# Mutation walk-through: a minibinder against a DUF6894 domain-containing protein

The target is a DUF6894 domain-containing protein from *Sphingobium* sp. ba1.

Target sequence: MPRYHLNLFNSADTYDEDGRDFEDLAAAKEEAIRSSRDLMAEHVKAGEPIDLGHRIEVADDEGKVLATIDFRELITITDSKAAAA
Starting binder: EEIYEFEFLGKVFYIEERPDPDRSVYRFYDANGRPIAVIKAPPGMSLKEILKQFYLYIRRFRPGLFEER

Co-folded model of the target and the binder:
């Protein structure tokens, strides 16, 4: 199984040194999306802000960035009263 | 160079701190010395904030670290 590194970028950058095995790049991206949404959901439950400036980079063992997942792309927030603006 | 030991959710981790003029680099290792992660933090971020970032990351992106091996 190919190995990918799910690295988190925000105010501090966190690099996965060990990496994780996935069936393919698509599976690694799906996990990155799931983990990112899970992180944001926990902040909502705690009444804390979510940071849409976060992103995940999915990289190979050589450090080549194969995909980038922006947190802002993973959620949709609507306000029925403000939507007319 | 400083190395600290800490415990989170029943697992022991080690942190190596290497200050840098532009960013502080923190290297995280498991109990056997295997590299887990590196956090590169902006100046002025406290160790407490660095640990919080590590905990949030491994819980959500590396939950297998807390499962029986």
């Amino acid at each position: 199984m190919p190995r990918y590194h799910l690295n988190l970028f925000n105010s501090a950058d966190t690099y996965d040194e060990d990496g994780r095995d996935f069936e393919d790049l698509a599976a690694a991206k799906e996990e990155a999306i799931r983990s990112s949404r899970d992180l944001m959901a926990e902040h909502v439950k705690a009444g804390e802000p979510i940071d849409l400036g976060h992103r995940i980079e999915v990289a190979d063992d050589e450090g080549k960035v194969l995909a980038t997942i922006d947190f802002r792309e993973l959620i949709t927030i609507t306000d029925s009263k403000a939507a007319a603006a | 160079e400083e190395i600290y030991e800490f415990e989170f959710l029943g697992k022991v981790f080690y942190i190596e701190e290497r200050p840098d003029p532009d960013r502080s680099v923190y290297r995280f290792y498991d109990a056997n010395g295997r590299p887990i992660a590196v956090i590169k933090a902006p100046p002025g971020m406290s160790l407490k904030e660095i640990l919080k970032q590590f905990y949030l990351y491994i819980r959500r992106f590396r939950p297998g670290l807390f499962e029986e091996r």

Every structure and outcome below was predicted by computation, not measured in an experiment.

## P35->K + R60->H + G64->D

After P35->K + R60->H + G64->D, the binder was predicted to bind more tightly than the starting design. All three mutations were carried forward as the baseline. In the binder's helix, R60 had formed salt bridges with target D38 and E42; H60 replaced them with hydrogen bonds to the same two residues and stayed against L39. In the loops, K35 still lay against target E17, and D64 gained a salt bridge with target R20, where G64 had no steady contact. Opposite charges at 35 and 64 probably helped, but the variant doesn't separate the three.

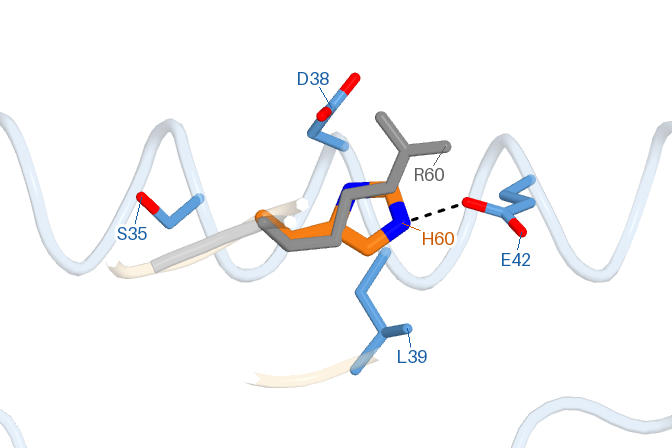
R60->H with target residues S35, D38, L39 and E42; the old side chain is gray, the new one orange and the target blue. In every panel, a dashed line is a polar contact in that particular model; the text follows the consensus of the predictions, so the two can differ.

## R23->K + I36->M + K52->R

In the R23->K + I36->M + K52->R variant, recognition of the target was predicted to be equal to that of the baseline, which stayed in place. Loop residue R23 had a salt bridge with target D13, and K23 kept only marginal contact. Strand residue M36 held the backbone pairing with target E17 and added D18, while R52 on the helix gained a salt bridge with target E48. Q53 lost its hydrogen bond to target T14. The gains and losses may simply have cancelled out.

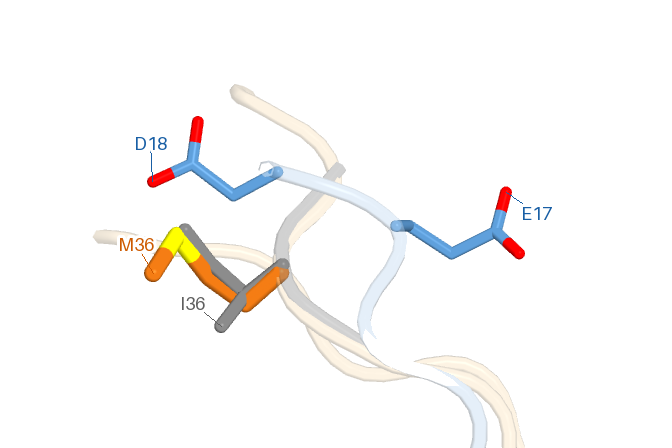
I36->M with target residues E17 and D18.

## A37->E + Y57->L + F61->L

Applied to this binder, A37->E + Y57->L + F61->L was predicted to be strongly detrimental to binding the target, so the baseline was kept. On the helix, Y57 had made a hydrogen bond to the backbone of target L6. L57 can't do that, though it still rested on L8 and T14. L61 kept its own backbone's hydrogen bond to target R20 but touched only S35, where F61 had also covered S36, L39 and I56. E37, on the strand, stayed at the margin near target D16 and E17, where a negative charge is probably unwelcome. The drop can't be pinned on one mutation.

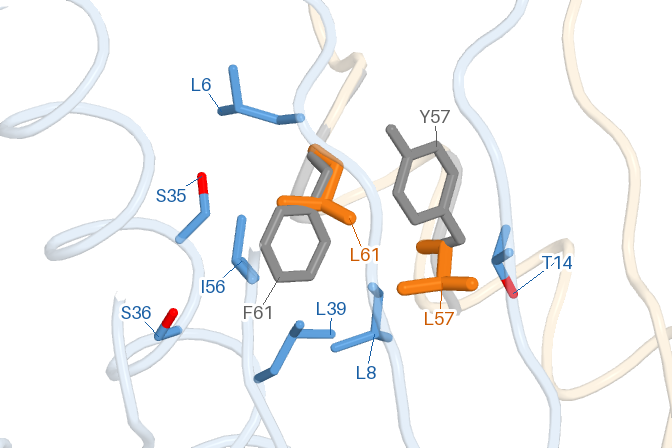
Y57->L and F61->L with target residues L6, L8, T14, S35, S36, L39 and I56.

## L56->K + P63->L

L56->K + P63->L seemed to leave predicted affinity intact, and the baseline didn't change. On the helix, L56 sat against target L39. K56 still did, and it added a hydrogen bond to H43 and a salt bridge with E48. L63, in the loop after the helix, lost the slight contact P63 had with target R20 and R34. Q53 also lost hydrogen bonds to N10 and the A12 backbone, which may have offset the new lysine contacts.

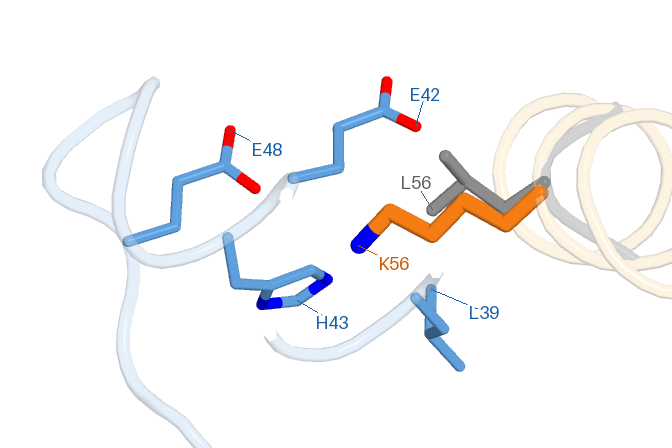
L56->K with target residues L39, E42, H43 and E48.

## F61->L + P63->N

Following F61->L + P63->N, this binder was predicted to bind the target as tightly as the baseline, which was retained. This time L61 stayed well buried, touching target L6, S35, L39 and I56, and its backbone still bonded to R20. N63 remained peripheral. Leucine is smaller than phenylalanine but just as greasy, which probably explains the tolerance. It also suggests that F61->L alone was not behind the earlier large loss with A37->E and Y57->L.

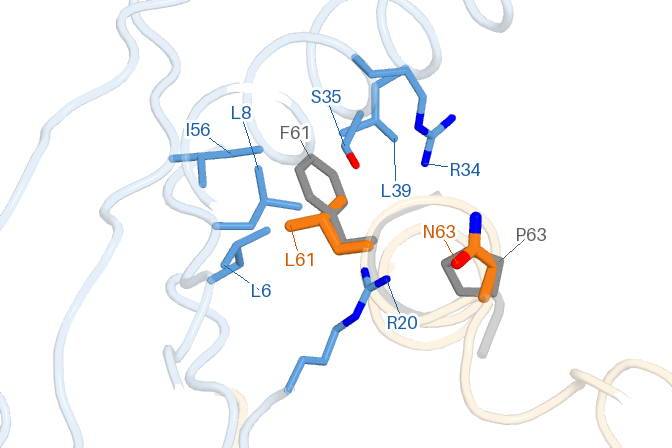
F61->L and P63->N with target residues L6, L8, R20, R34, S35, L39 and I56.

## I39->M + F61->I

When introduced into this binder, I39->M + F61->I was predicted to have no effect on binding to the target, and the baseline stood. Strand residue I39 had touched target T14, whereas M39 reached A12 instead. I61 kept the backbone bond to R20 and nestled among target L6, L8, L39 and I56, giving up the serines F61 had touched. Both replacements are hydrophobic, so the character of the contact was probably preserved.

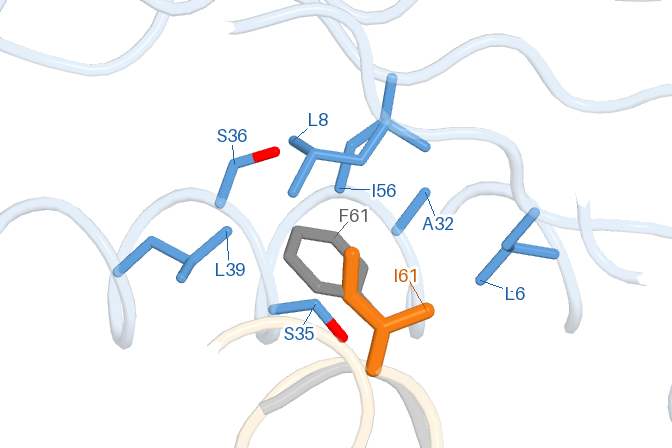
F61->I with target residues L6, L8, A32, S35, S36, L39 and I56.

## R23->Y + R34->K

After R23->Y + R34->K, the binder was predicted to bind as before, and neither mutation was adopted. Y23 lost the loop's salt bridge with target D13 and found no steady contact in its place. K34, in the loop before the strand, kept the salt bridge with target D18, as expected when one positive side chain replaces another. The D13 salt bridge probably contributes little.

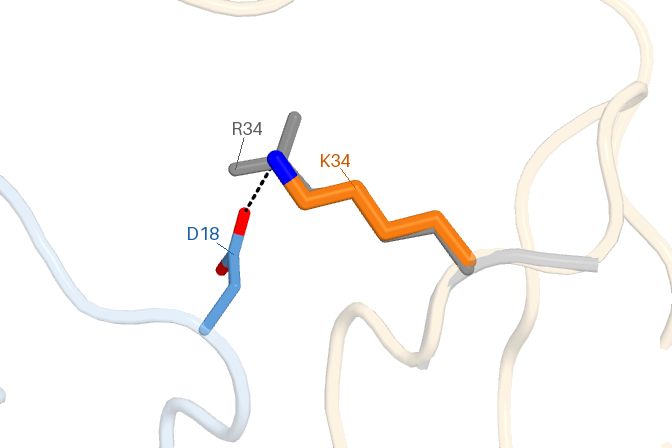
R34->K with target residue D18.

## R34->Y + K40->R + L56->V

In the R34->Y + K40->R + L56->V variant, predicted recognition of the target was on a par with the baseline, which remained. Y34 gave up the salt bridge with target D18, but R27 of the binder picked up one with target E17, which may have compensated. On the strand, R40 kept its backbone pairing with D13 and its place against Y15. V56 still touched L39.

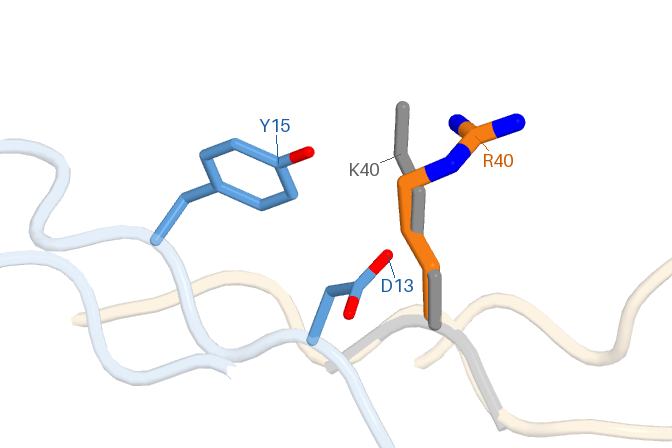
K40->R with target residues D13 and Y15.

## R34->K + H60->L

Applied to this binder, R34->K + H60->L was predicted to be neutral for binding the target, so H60 and R34 stayed in the baseline. K34 again held the salt bridge with D18. L60 lost the hydrogen bonds to target D38 and E42 but still covered D38 and L39, and its backbone kept the bond to S35. Contact with L39 probably made up for the lost polar contacts.

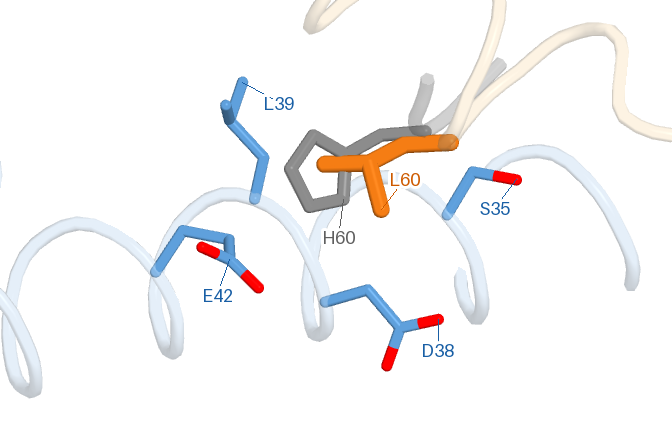
H60->L with target residues S35, D38, L39 and E42.

## L56->G + R59->K

L56->G + R59->K seemed to leave predicted affinity unchanged, and the baseline was kept. Both residues are on the helix. G56 has no side chain to offer and only grazed target L39, while K59 kept the salt bridge with target E42. The L56 contact is probably worth little, since its near-complete loss went unpunished.

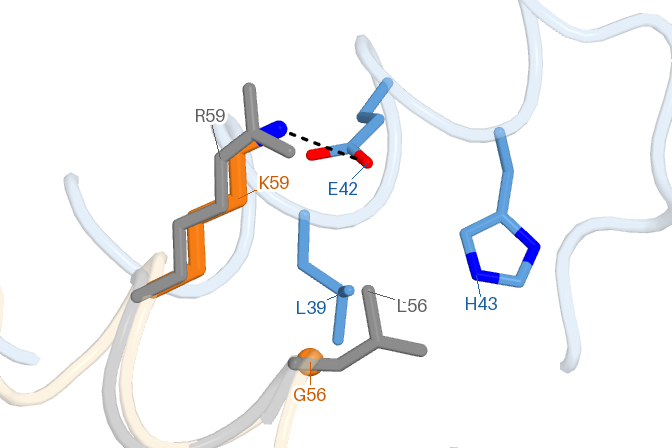
L56->G and R59->K with target residues L39, E42 and H43.

## R34->K + Q53->T + F61->N

Following R34->K + Q53->T + F61->N, this binder was predicted to bind the target far less tightly, and the baseline held. K34 kept its salt bridge with D18. On the helix, T53 lost Q53's hydrogen bonds to target N10, T14 and the A12 backbone. N61 gained a hydrogen bond to S35 but lost F61's contacts with S36, L39 and I56. A polar side chain probably suits that greasy patch badly, though Q53->T may share the blame.

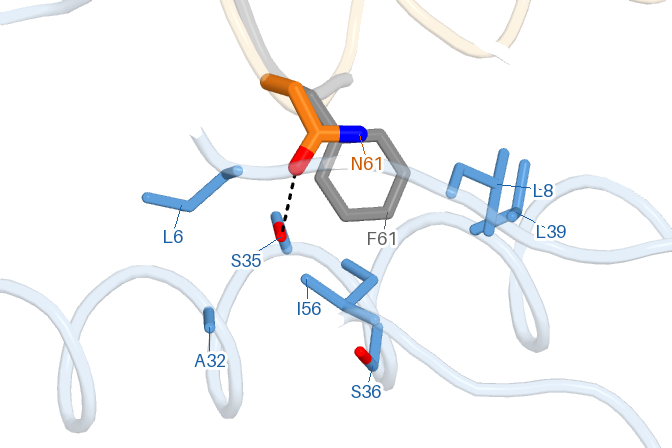
F61->N with target residues L6, L8, A32, S35, S36, L39 and I56.

## A37->G + Y57->K + R62->F

When introduced into this binder, A37->G + Y57->K + R62->F was predicted to impair binding to the target severely, and the baseline was unchanged. K57 swapped Y57's hydrogen bond to the L6 backbone for others to N10, T14 and the A12 backbone, while Q53 lost all of its own. In the loop, F62 lost R62's salt bridges with target D16 and D18, though it touched L6, D16 and R20. Losing a positive charge beside two acids probably hurt, but the three mutations can't be separated. G37 was still marginal.

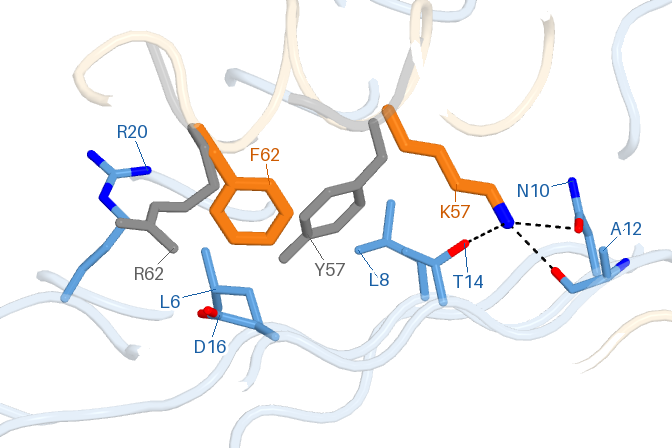
Y57->K and R62->F with target residues L6, L8, N10, A12, T14, D16 and R20.

## H60->V + R62->K

After H60->V + R62->K, the binder was predicted to bind about as well as before, and the baseline stayed. V60 lost the hydrogen bonds to target D38 and E42 but kept contact with S35, D38 and L39. K62 preserved both salt bridges, with D16 and D18, and added a hydrogen bond to the G19 backbone. Keeping the positive charge at 62 probably mattered more than which residue carried it.

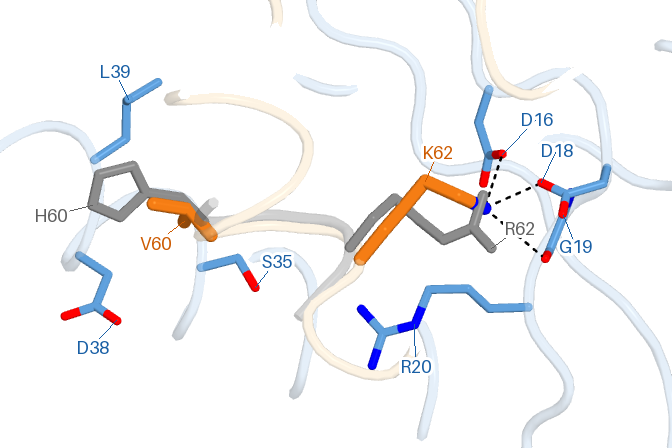
H60->V and R62->K with target residues D16, D18, G19, R20, S35, D38 and L39.

## V38->T + L56->M

In the V38->T + L56->M variant, recognition of the target was predicted to be improved over the baseline, and both mutations were carried forward. On the strand, T38 kept the backbone pairing with target Y15 and the contact with E17, and added a hydrogen bond to E17. M56 still rested on L39. The extra polar contact beside an acid is a plausible reason. Other swaps at 56 had been neutral, but methionine wasn't tested alone.

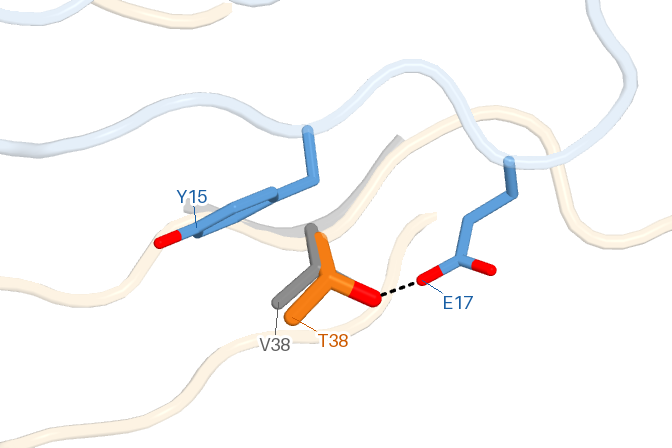
V38->T with target residues Y15 and E17.

## I36->R + A37->L + K40->I

Applied to this binder, I36->R + A37->L + K40->I was predicted to be detrimental to binding the target, so the new baseline stood. All three sit on the strand paired with the target. R36 gained a salt bridge with D18, L37 touched T14, and I40 still lay against Y15, with the backbone pairing to E17 and D13 intact. The contacts don't explain the loss.

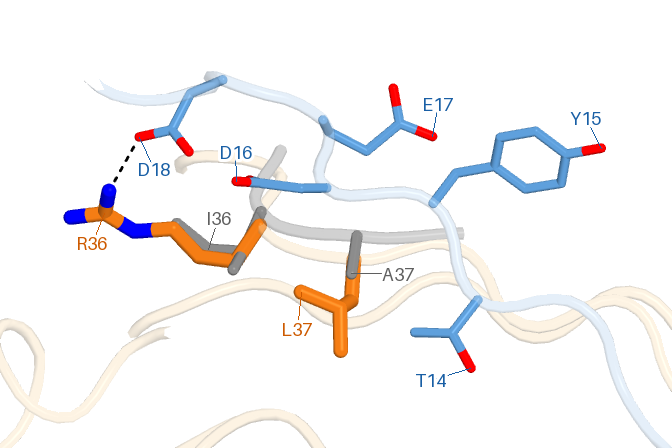
I36->R and A37->L with target residues T14, Y15, D16, E17 and D18.

## S24->N + R27->F

S24->N + R27->F seemed to leave predicted affinity intact, and the baseline was kept. Neither position, both on a neighboring strand, had steady contact with the target before or after. That probably accounts for the result.

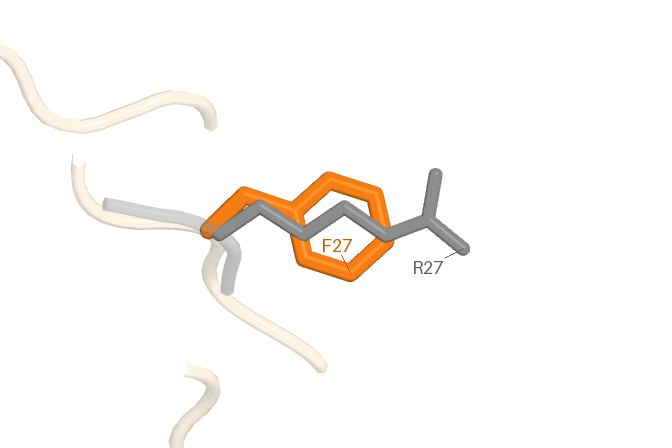
R27->F, with no target residue close enough to be drawn.

## E2->K + E67->A

Following E2->K + E67->A, this binder was predicted to bind the target as tightly as the baseline, which was unchanged. E2 on the first strand and E67 in the tail loop had no steady target contact, and neither did K2 or A67. Even reversing a charge probably matters little that far from the interface.

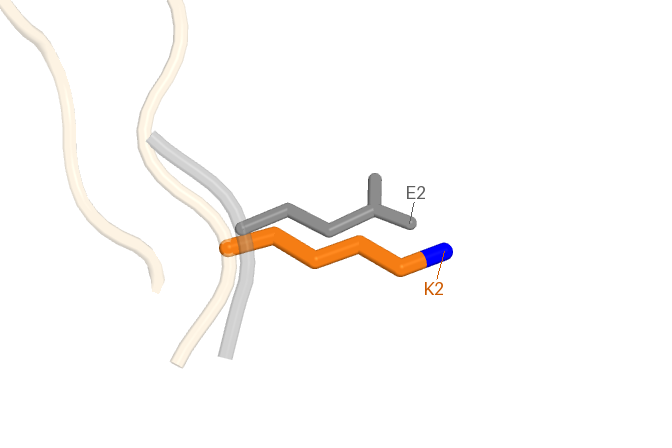
E2->K, with no target residue close enough to be drawn.

## The final design

The best design carried P35->K, V38->T, L56->M, R60->H and G64->D, and was predicted to bind better than the starting one.

Final binder: EEIYEFEFLGKVFYIEERPDPDRSVYRFYDANGRKIATIKAPPGMSLKEILKQFYMYIRHFRPDLFEER

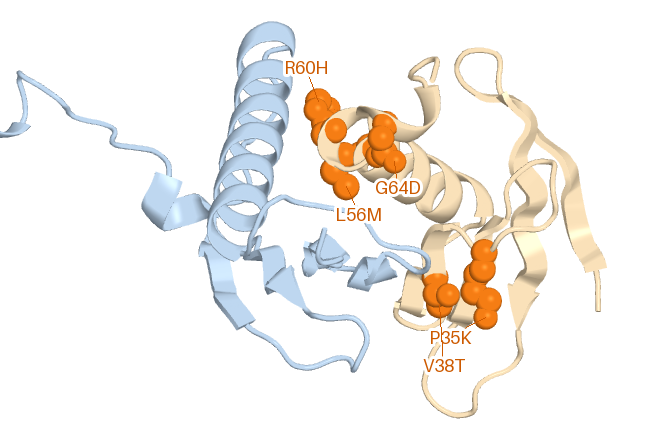
The whole final complex, with the target pale blue, the binder pale orange and the side chains that differ from the start as orange spheres.

## What this target wants from a binder

The predictions favor a strand that pairs with target D13, Y15 and E17, next to a helix that covers L8, T14, S35, L39 and I56.

On the helix, position 61 wants a hydrophobic side chain: F, L and I all held up, while N appeared in a variant that fell sharply. Keep Y57, since both variants that replaced it did far worse, though always with other mutations. Q53 is worth keeping for its hydrogen bonds, with the same doubt. Position 60 is forgiving (H, L and V scored alike), and so is 56.

Near the target's acids, keep position 62 positive: K matched R, while F was part of a large loss. Salt bridges from 23 and 34 look dispensable. K35 and D64 place charges opposite target E17 and R20, but their benefit was only seen together with R60->H.

On the strand, T38 is favored beside E17, with L56->M as a possible contributor. Be wary of changing A37: E, G and L all came in losing variants, never alone. M was tolerated at 36 and R at 40, whereas R36 and I40 appeared only in a losing combination.